# Interface mutations in a nanobody designed against CysO

The starting design was a 123-residue nanobody directed at the sulfur carrier protein CysO from the Asgard group. All structures and binding outcomes described here were computed rather than measured.

Target sequence: MANVEIITFTRIKEIIGKKKFYYEANSIEDLLNSFFEKYGDILKDEILDNDGKIKKHYRIIVNGRNINILDGFRTKLNDGDMVALMPAIAGGN

Starting nanobody: QVQLVESGGGLAQAGGSLRLSCAASGRISSDGAVAWFRQPPGKEREFVAAGFVGIDFTYYADSVKGRFTISRDNAKNTVYLQMNSLKPEDTAVYYCAATDSDNFVEPSDYDYWGQGTQVTVSS

A model of the two together, with the target as the first chain:
Amino acid sequence: MANVEIITFTRIKEIIGKKKFYYEANSIEDLLNSFFEKYGDILKDEILDNDGKIKKHYRIIVNGRNINILDGFRTKLNDGDMVALMPAIAGGN
Amino acid sequence: QVQLVESGGGLAQAGGSLRLSCAASGRISSDGAVAWFRQPPGKEREFVAAGFVGIDFTYYADSVKGRFTISRDNAKNTVYLQMNSLKPEDTAVYYCAATDSDNFVEPSDYDYWGQGTQVTVSS
Repeated sequence: MANVEIITFTRIKEIIGKKKFYYEANSIEDLLNSFFEKYGDILKDEILDNDGKIKKHYRIIVNGRNINILDGFRTKLNDGDMVALMPAIAGGN
Repeated sequence: QVQLVESGGGLAQAGGSLRLSCAASGRISSDGAVAWFRQPPGKEREFVAAGFVGIDFTYYADSVKGRFTISRDNAKNTVYLQMNSLKPEDTAVYYCAATDSDNFVEPSDYDYWGQGTQVTVSS
């Protein structure tokens, strides 16, 4: 298990209750599944659409790169990685 | 178009401080990052720090964490880099850059660049 730093914002921060914390996960998929078990369907419904994709309102960034240019949900995590669950701000209406 | 102009470079002694400014003319996207890069003598341009318009998020290269702080004055459309505990290894030309990209740690992620400001740290 990799020990990674998680940074949350806006509604995700409100649901989880922490801005910045450490967490153990081997991949983005592992991380999200563990979060959904721990924080419940309210978090799952906030992050994922009905097709199981990340909502357009959110981005997942690993060490400054969107997982879309990495391996998506299969993106592997290493000790010391930083994972930000960021809102997309352009087009807020 | 966005134009970026850096200022505040100069000579400092090791352990000293400098504050760099990056004034933007034009609008930086609310999704976008404004970052500082540096190019040490004889080396490639390397990431230093990034901040975002519209969200409270900053990201730092490991080599500057705890010593440098990026900040923004929205009213002045200006980004700052506060550089404390300077080391001779911090000697470089410092560049301000802006991007709309979701990726923000590589020079190739950035669309707009300033001309750079020299920082020299003596031992």

Residues were numbered sequentially along each chain, without an antibody numbering scheme. In CDR2, Phe57 lay against the target's Ile7, Phe9, Met82 and Met86, a nonpolar strand surface. Around it, Phe52 met target Met86, Ile55 met target Ile89, and Tyr59 met target Asn63 and Met82. CDR3 residues 102–106 engaged a more polar region around target Arg59, Gly64, Arg65 and Asn66, while CDR1 touched target Ala90 through Asp31.

Each design was made by mutating the current lead, initially the starting nanobody, and was compared with that lead.

## Asn103→Gly

Asn103 in CDR3 hydrogen-bonded to the backbone of target Asn66 and rested against target Ile69. Replacing it with glycine produced a large predicted loss, and no reliable pose emerged. Glycine has no side chain to make these contacts, and its flexibility may also have loosened the loop.

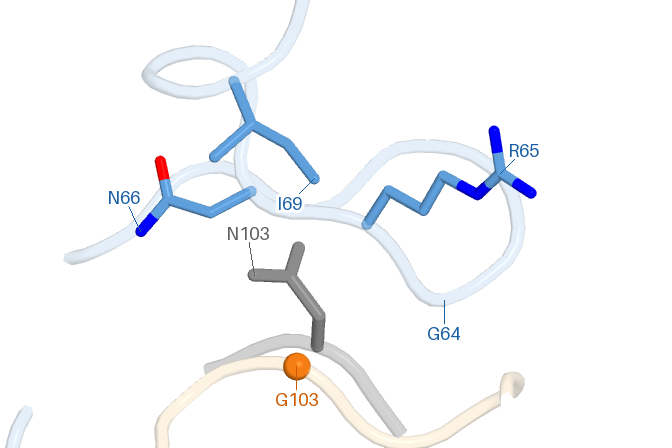
Asn103→Gly overlaid on the lead's pose near target Asn66 and Ile69, with the old side chain gray, the new residue orange and target residues blue. Each close-up shows one of several predicted models, with close polar atoms joined by dashes; the text follows the consensus of the predictions, so the two can differ.

## Ile55→Arg + Asp102→Lys

Ile55 in CDR2 touched target Ile89, while Asp102 in CDR3 formed a salt bridge with target Arg59 and a hydrogen bond with target Asn66. Predicted binding was far weaker, and the complex could not be modelled with confidence. Lysine may have been repelled by target Arg59, and arginine may have suited its nonpolar surroundings poorly, but the effects were not separable.

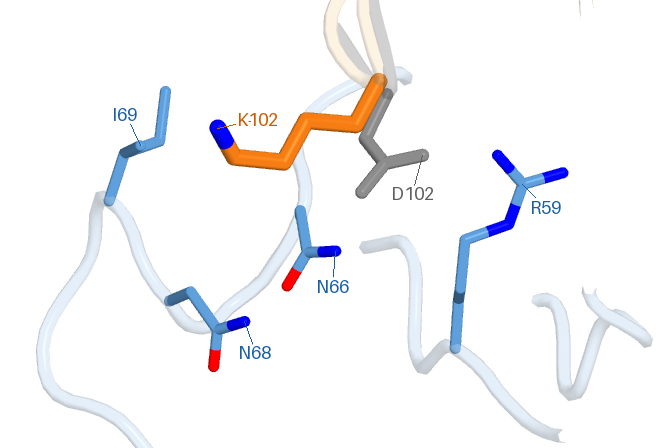
Asp102→Lys overlaid on the lead's pose near target Arg59 and Asn66.

## Asp56→Lys

Asp56 in CDR2 only grazed target Phe9 and Lys19. Lysine here was predicted to weaken binding greatly and left the pose uncertain. Such light contacts did little to explain the result, although reversing the charge near target Lys19 may have contributed.

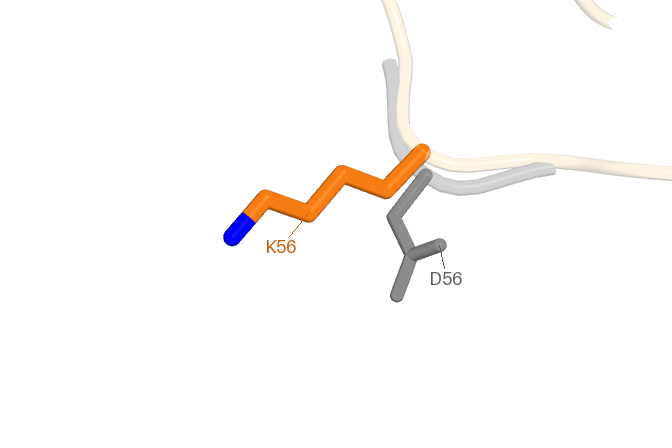
Asp56→Lys overlaid on the lead's pose, with no target residue close enough to draw.

## Tyr59→Arg

The nanobody's Tyr59, in CDR2, lay against target Asn63 and Met82. With arginine in its place, predicted affinity was much lower and no dependable pose was found. A flexible, charged side chain probably covered the methionine less well than the tyrosine ring had.

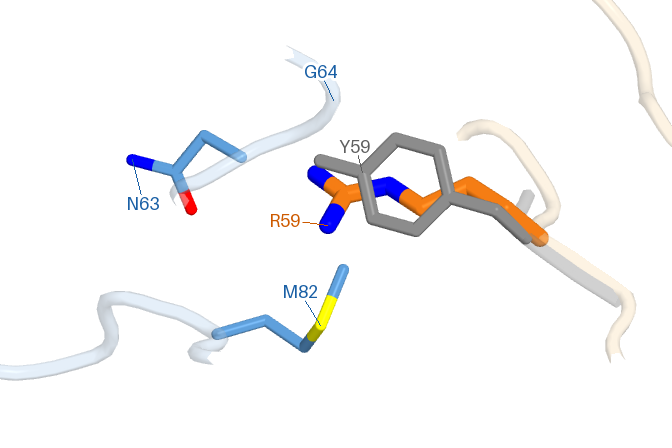
Tyr59→Arg beside target Asn63, Gly64 and Met82.

## Tyr59→Trp + Asn103→Glu

This design changed both the tyrosine against target Asn63 and Met82 and the asparagine against target Asn66 and Ile69. The pair gave a large predicted loss, with no well-defined complex. Tryptophan may have been too bulky, and glutamate lacks asparagine's side-chain hydrogen-bond donor; either could have been responsible.

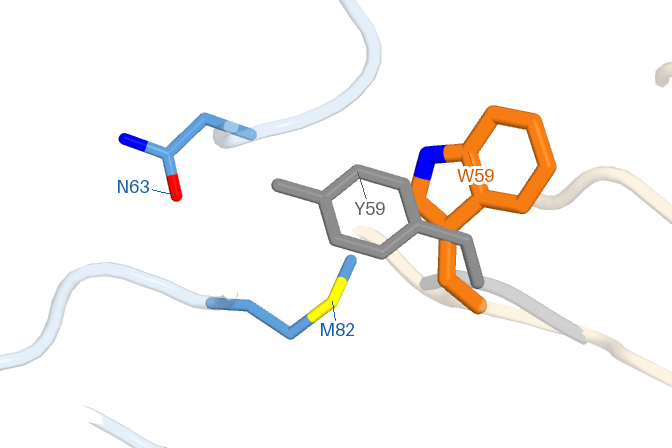
Tyr59→Trp overlaid on the lead's pose near target Asn63 and Met82.

## Asp56→Phe

Asp56, in marginal contact with target Phe9 and Lys19, was exchanged for an aromatic residue. Predicted binding was reduced, and the placement was unreliable. Since both lysine and phenylalanine fell short, aspartate may have mattered through its charge or by shaping the loop, though the contacts did not settle this.

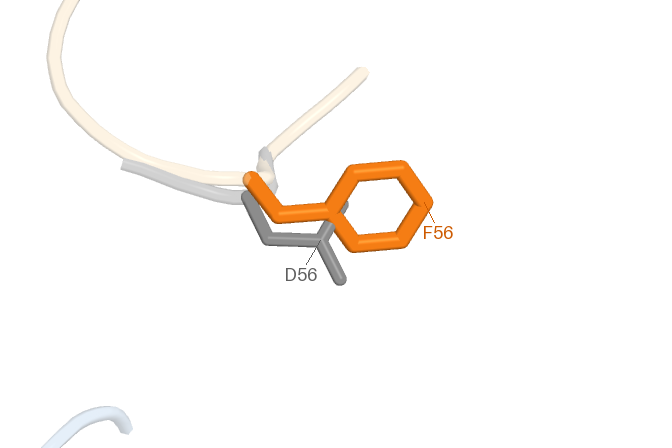
Asp56→Phe, with no target residue near enough to be shown.

## Ile55→Leu

Ile55, which rested on target Ile89, was replaced by its isomer. The mutation gave a predicted gain and became part of the current lead. Leu55 contacted target Phe9, Met86 and Pro87 instead. Branching one carbon farther from the backbone apparently let it settle into the nonpolar patch that the nanobody's Phe57 also used.

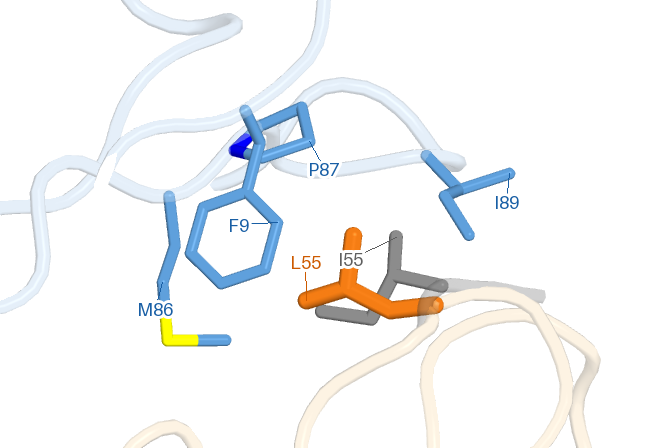
Ile55→Leu among target Phe9, Met86, Pro87 and Ile89.

## Leu55→Val

Leu55, now seated on target Phe9, Met86 and Pro87, was shortened to valine. Predicted binding was weaker, so leucine was retained. Val55 kept target Phe9 and Met86 but traded Pro87 for Ile89. Valine and isoleucine both branch next to the backbone and both missed the proline, suggesting that shape mattered alongside hydrophobicity.

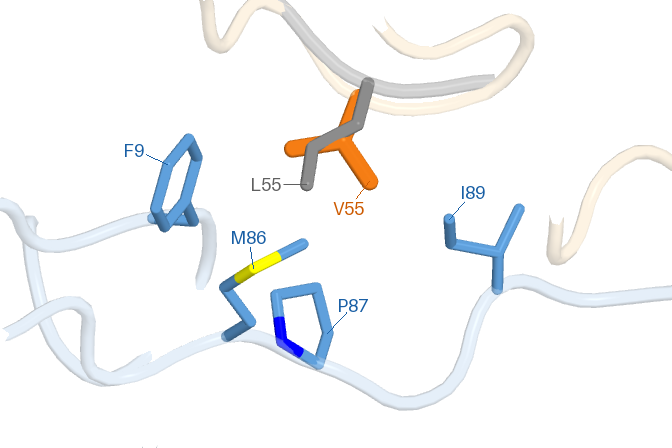
Leu55→Val among target Phe9, Met86, Pro87 and Ile89.

## Val34→Tyr

Val34 in CDR1 had no consistent contact with the target. Tyrosine there caused a large predicted loss and yielded no trustworthy pose. No direct contact accounted for this; the bulky ring may have disturbed the nanobody's own packing beneath its binding loops.

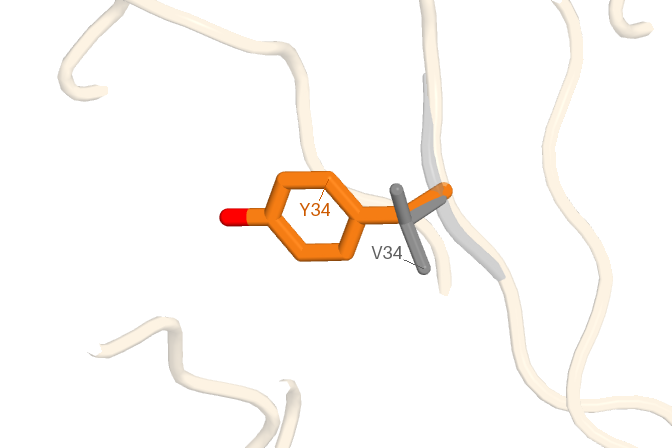
Val34→Tyr overlaid on the lead's pose, with no target residue close enough to draw.

## Asp102→Glu

Asp102, paired with target Arg59 and Asn66, was lengthened by one methylene without changing its charge. Predicted affinity was lower. Glu102 kept a hydrogen bond to target Asn66 and made a backbone hydrogen bond with target Arg59, but the salt bridge disappeared. The longer side chain probably put the carboxylate out of register with the arginine.

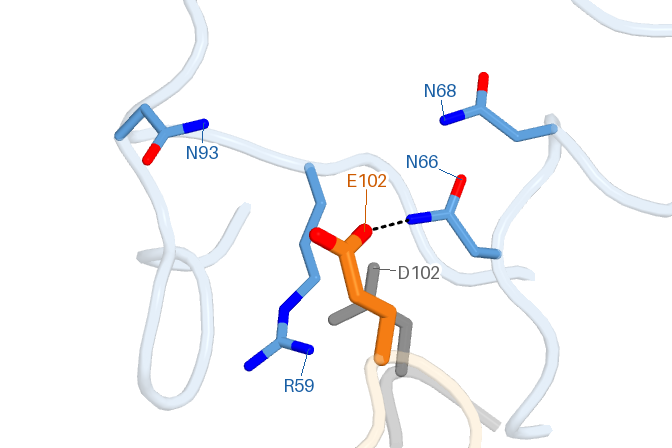
Asp102→Glu near target Arg59, Asn66, Asn68 and Asn93.

## Asn103→Gly in the Leu55 background

Asn103 still bonded to the backbone of target Asn66 and touched target Ile69 when glycine was introduced into the current lead. Predicted binding was greatly reduced. Gly103 merely brushed target Gly64, and the pose shifted: Leu55 lost target Phe9 and Met86, and Tyr59 lost target Asn63. Asn103 therefore appeared to help position the whole nanobody, including CDR2.

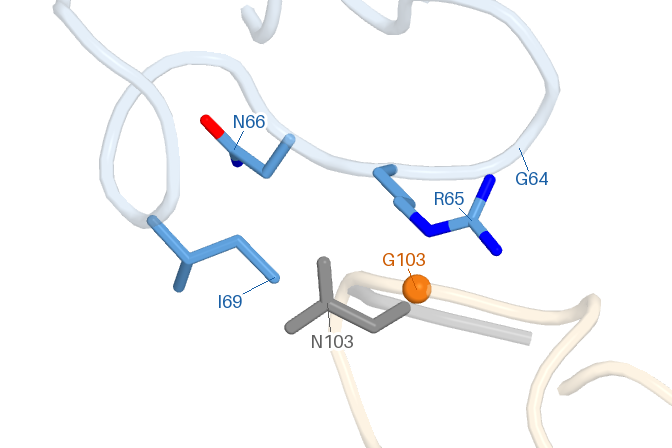
Asn103→Gly near target Gly64, Arg65, Asn66 and Ile69.

## Asp102→Tyr + Phe104→Thr

Asp102 supplied the salt bridge to target Arg59. Phe104, also in CDR3, lay on target Ile61 and Gly64, with a backbone-to-backbone hydrogen bond to the glycine. Together the mutations were predicted to weaken binding substantially.

In a shifted pose, Tyr102 hydrogen-bonded with target Arg59 and Gly64 through backbone atoms, and Thr104 touched target Ile69. Phe57 gained target Ala84, but Asn103 lost its contacts and Val105 left target Arg65. Losing both the charge pair and the phenylalanine anchor likely unseated CDR3, although each mutation's share was unknown.

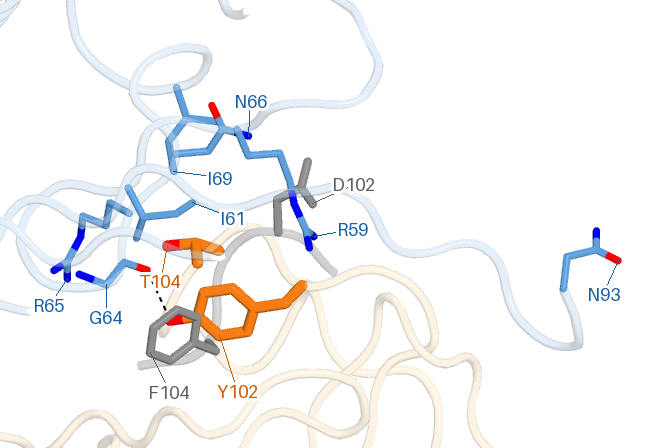
Asp102→Tyr + Phe104→Thr near target Arg59, Ile61, Gly64, Asn66 and Ile69.

## Asp31→Ser + Asp100→Met

In the current lead, Asp31 in CDR1 touched target Ile89, and Asp100 in CDR3 had no persistent target contact. Predicted binding was improved, and both mutations were carried forward. Ser31 stayed against target Ile89 and added a hydrogen bond to its backbone, while Met100 showed no stable contact in this model. The new bond, or the removal of negative charge near an uncharged target loop, may have helped, but neither mutation was tested alone.

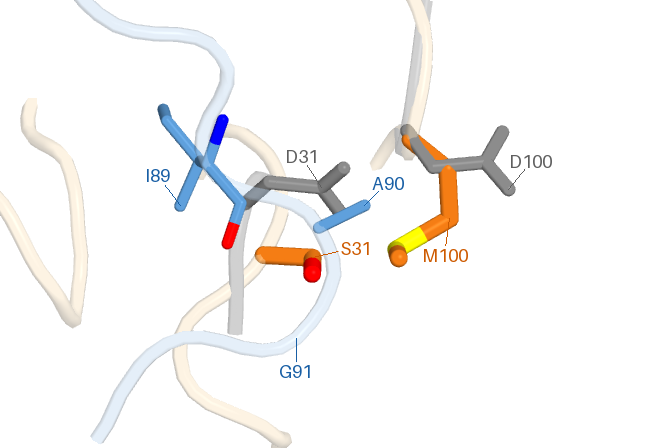
Asp31→Ser + Asp100→Met beside target Ile89, Ala90 and Gly91.

## Glu106→Asp

Glu106 in CDR3 formed a salt bridge with target Arg65. Shortening it to aspartate resulted in higher predicted affinity, and this design became the current lead. Asp106 made the same salt bridge, so the contacts did not explain the difference. The shorter side chain may have had less freedom to lose on pairing.

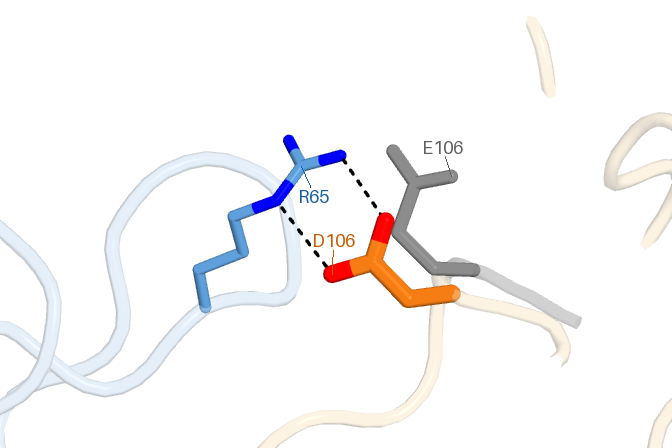
Glu106→Asp opposite target Arg65.

## Leu55→Asn + Tyr59→Ile

Leu55 covered target Phe9, Met86 and Pro87, and Tyr59 spanned target Asn63 and Met82. A large predicted loss followed their joint replacement. Asn55 retained only target Phe9, and Ile59 only target Met82. Phe52 picked up target Arg59 and Phe57 added target Ile61 and Ala84, but a backbone hydrogen bond between Asp56 and target Lys19 was lost. Poorer coverage on both sides of Phe57 plausibly outweighed the additions, with neither mutation singled out.

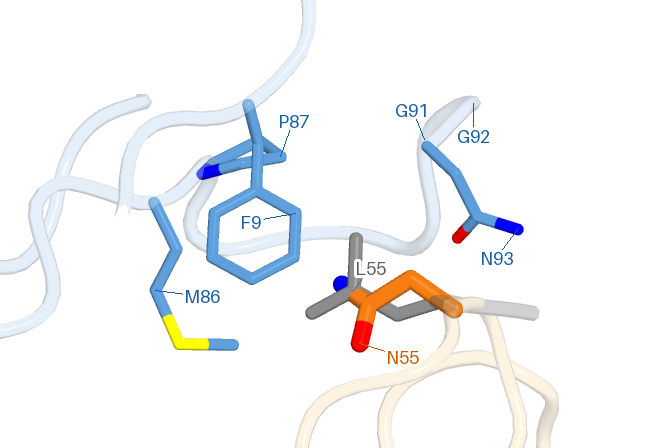
Leu55→Asn near target Phe9, Met86 and Pro87.

## Phe52→Gly

Phe52 in CDR2 rested on target Met86 and Ile89 in the current lead. Without its side chain, predicted binding was much weaker. Gly52 made no lasting contact, Phe57 lost target Ile7 and Met82, and the bond from Asp56 to target Lys19 vanished. Ser31 reached target Ala90 and Phe104 reached target Met86, evidently without compensating. The ring probably both covered nonpolar target surface and braced the rest of CDR2.

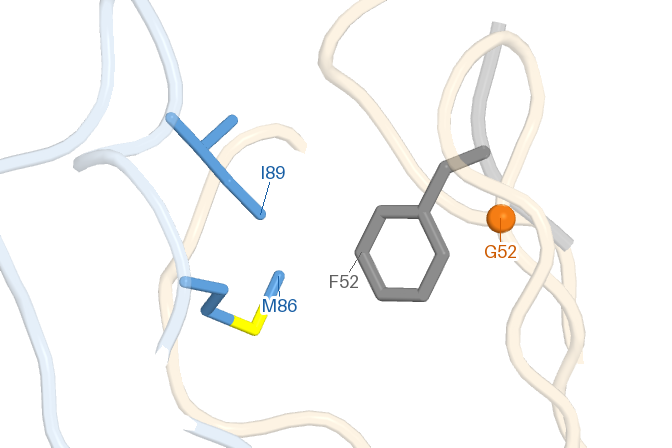
Phe52→Gly beside target Met86 and Ile89.

## Leu55→Tyr + Asp106→Gln

This design altered the leucine on target Phe9, Met86 and Pro87 and the aspartate paired with target Arg65. Predicted affinity was far lower. Tyr55 preserved leucine's contacts, added target Ile89 and hydrogen-bonded to the backbone of target Pro87. Gln106 still touched target Arg65 but, being neutral, formed no salt bridge. That missing charge pair was a plausible cause, although a strained fit for tyrosine could not be excluded.

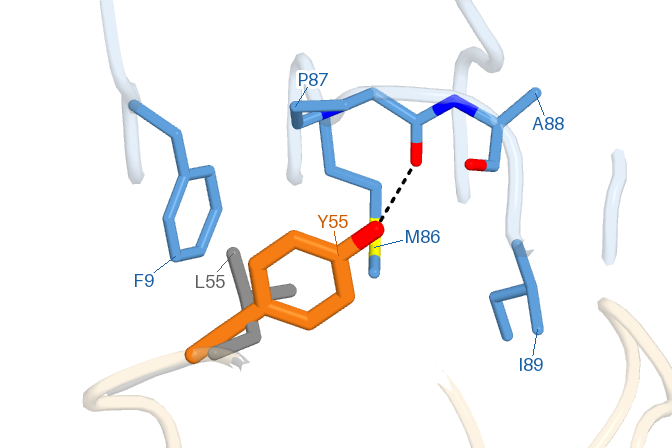
Leu55→Tyr near target Phe9, Met86, Pro87 and Ile89.

## Final design

The best design overall was Asp31→Ser + Ile55→Leu + Asp100→Met + Glu106→Asp. Its predicted binding was far stronger than that of the starting nanobody, and its interface was modelled with confidence. In this final model, Met100 also lay against target Ala90 and Gly91.

Final nanobody: QVQLVESGGGLAQAGGSLRLSCAASGRISSSGAVAWFRQPPGKEREFVAAGFVGLDFTYYADSVKGRFTISRDNAKNTVYLQMNSLKPEDTAVYYCAATMSDNFVDPSDYDYWGQGTQVTVSS

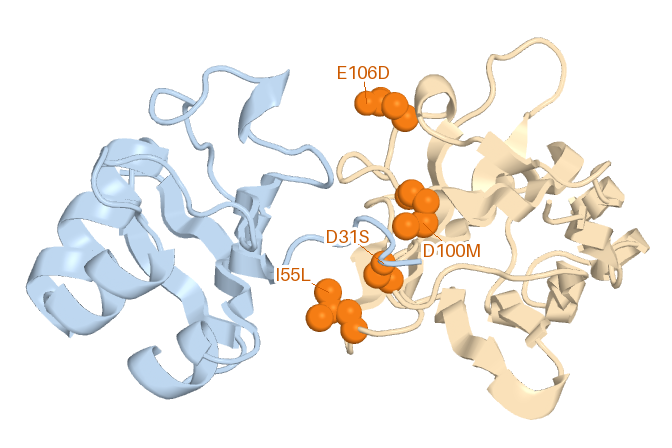
The final complex, with the target pale blue, the nanobody pale orange and the side chains that differ from the start as orange spheres.

## Side chains favored by CysO

On the target's nonpolar strand surface, the predictions favored a closely fitted CDR2: Phe52 on target Met86 and Ile89, Leu55 on target Phe9, Met86 and Pro87, and Tyr59 on target Asn63 and Met82. Phe57 was central to this patch but was never varied. Aspartate was preferred at position 56 despite its light contact.

In CDR3, the predictions favored short acidic side chains, with Asp102 facing target Arg59 and Asp106 facing target Arg65, and Asn103 bonded to the backbone of target Asn66. Phe104 appeared to anchor the loop on target Ile61 and Gly64, though it was changed only in combination. Near target residues 89–91, small, polar Ser31 and nonpolar Met100 were favored as a pair.

The predictions argued against glycine at nanobody positions 52 and 103, positive charge at 56 and 59, isoleucine or valine at 55, and a bulky ring at 34 or 56. They also disfavored every design that gave up either salt bridge, even when new contacts formed elsewhere.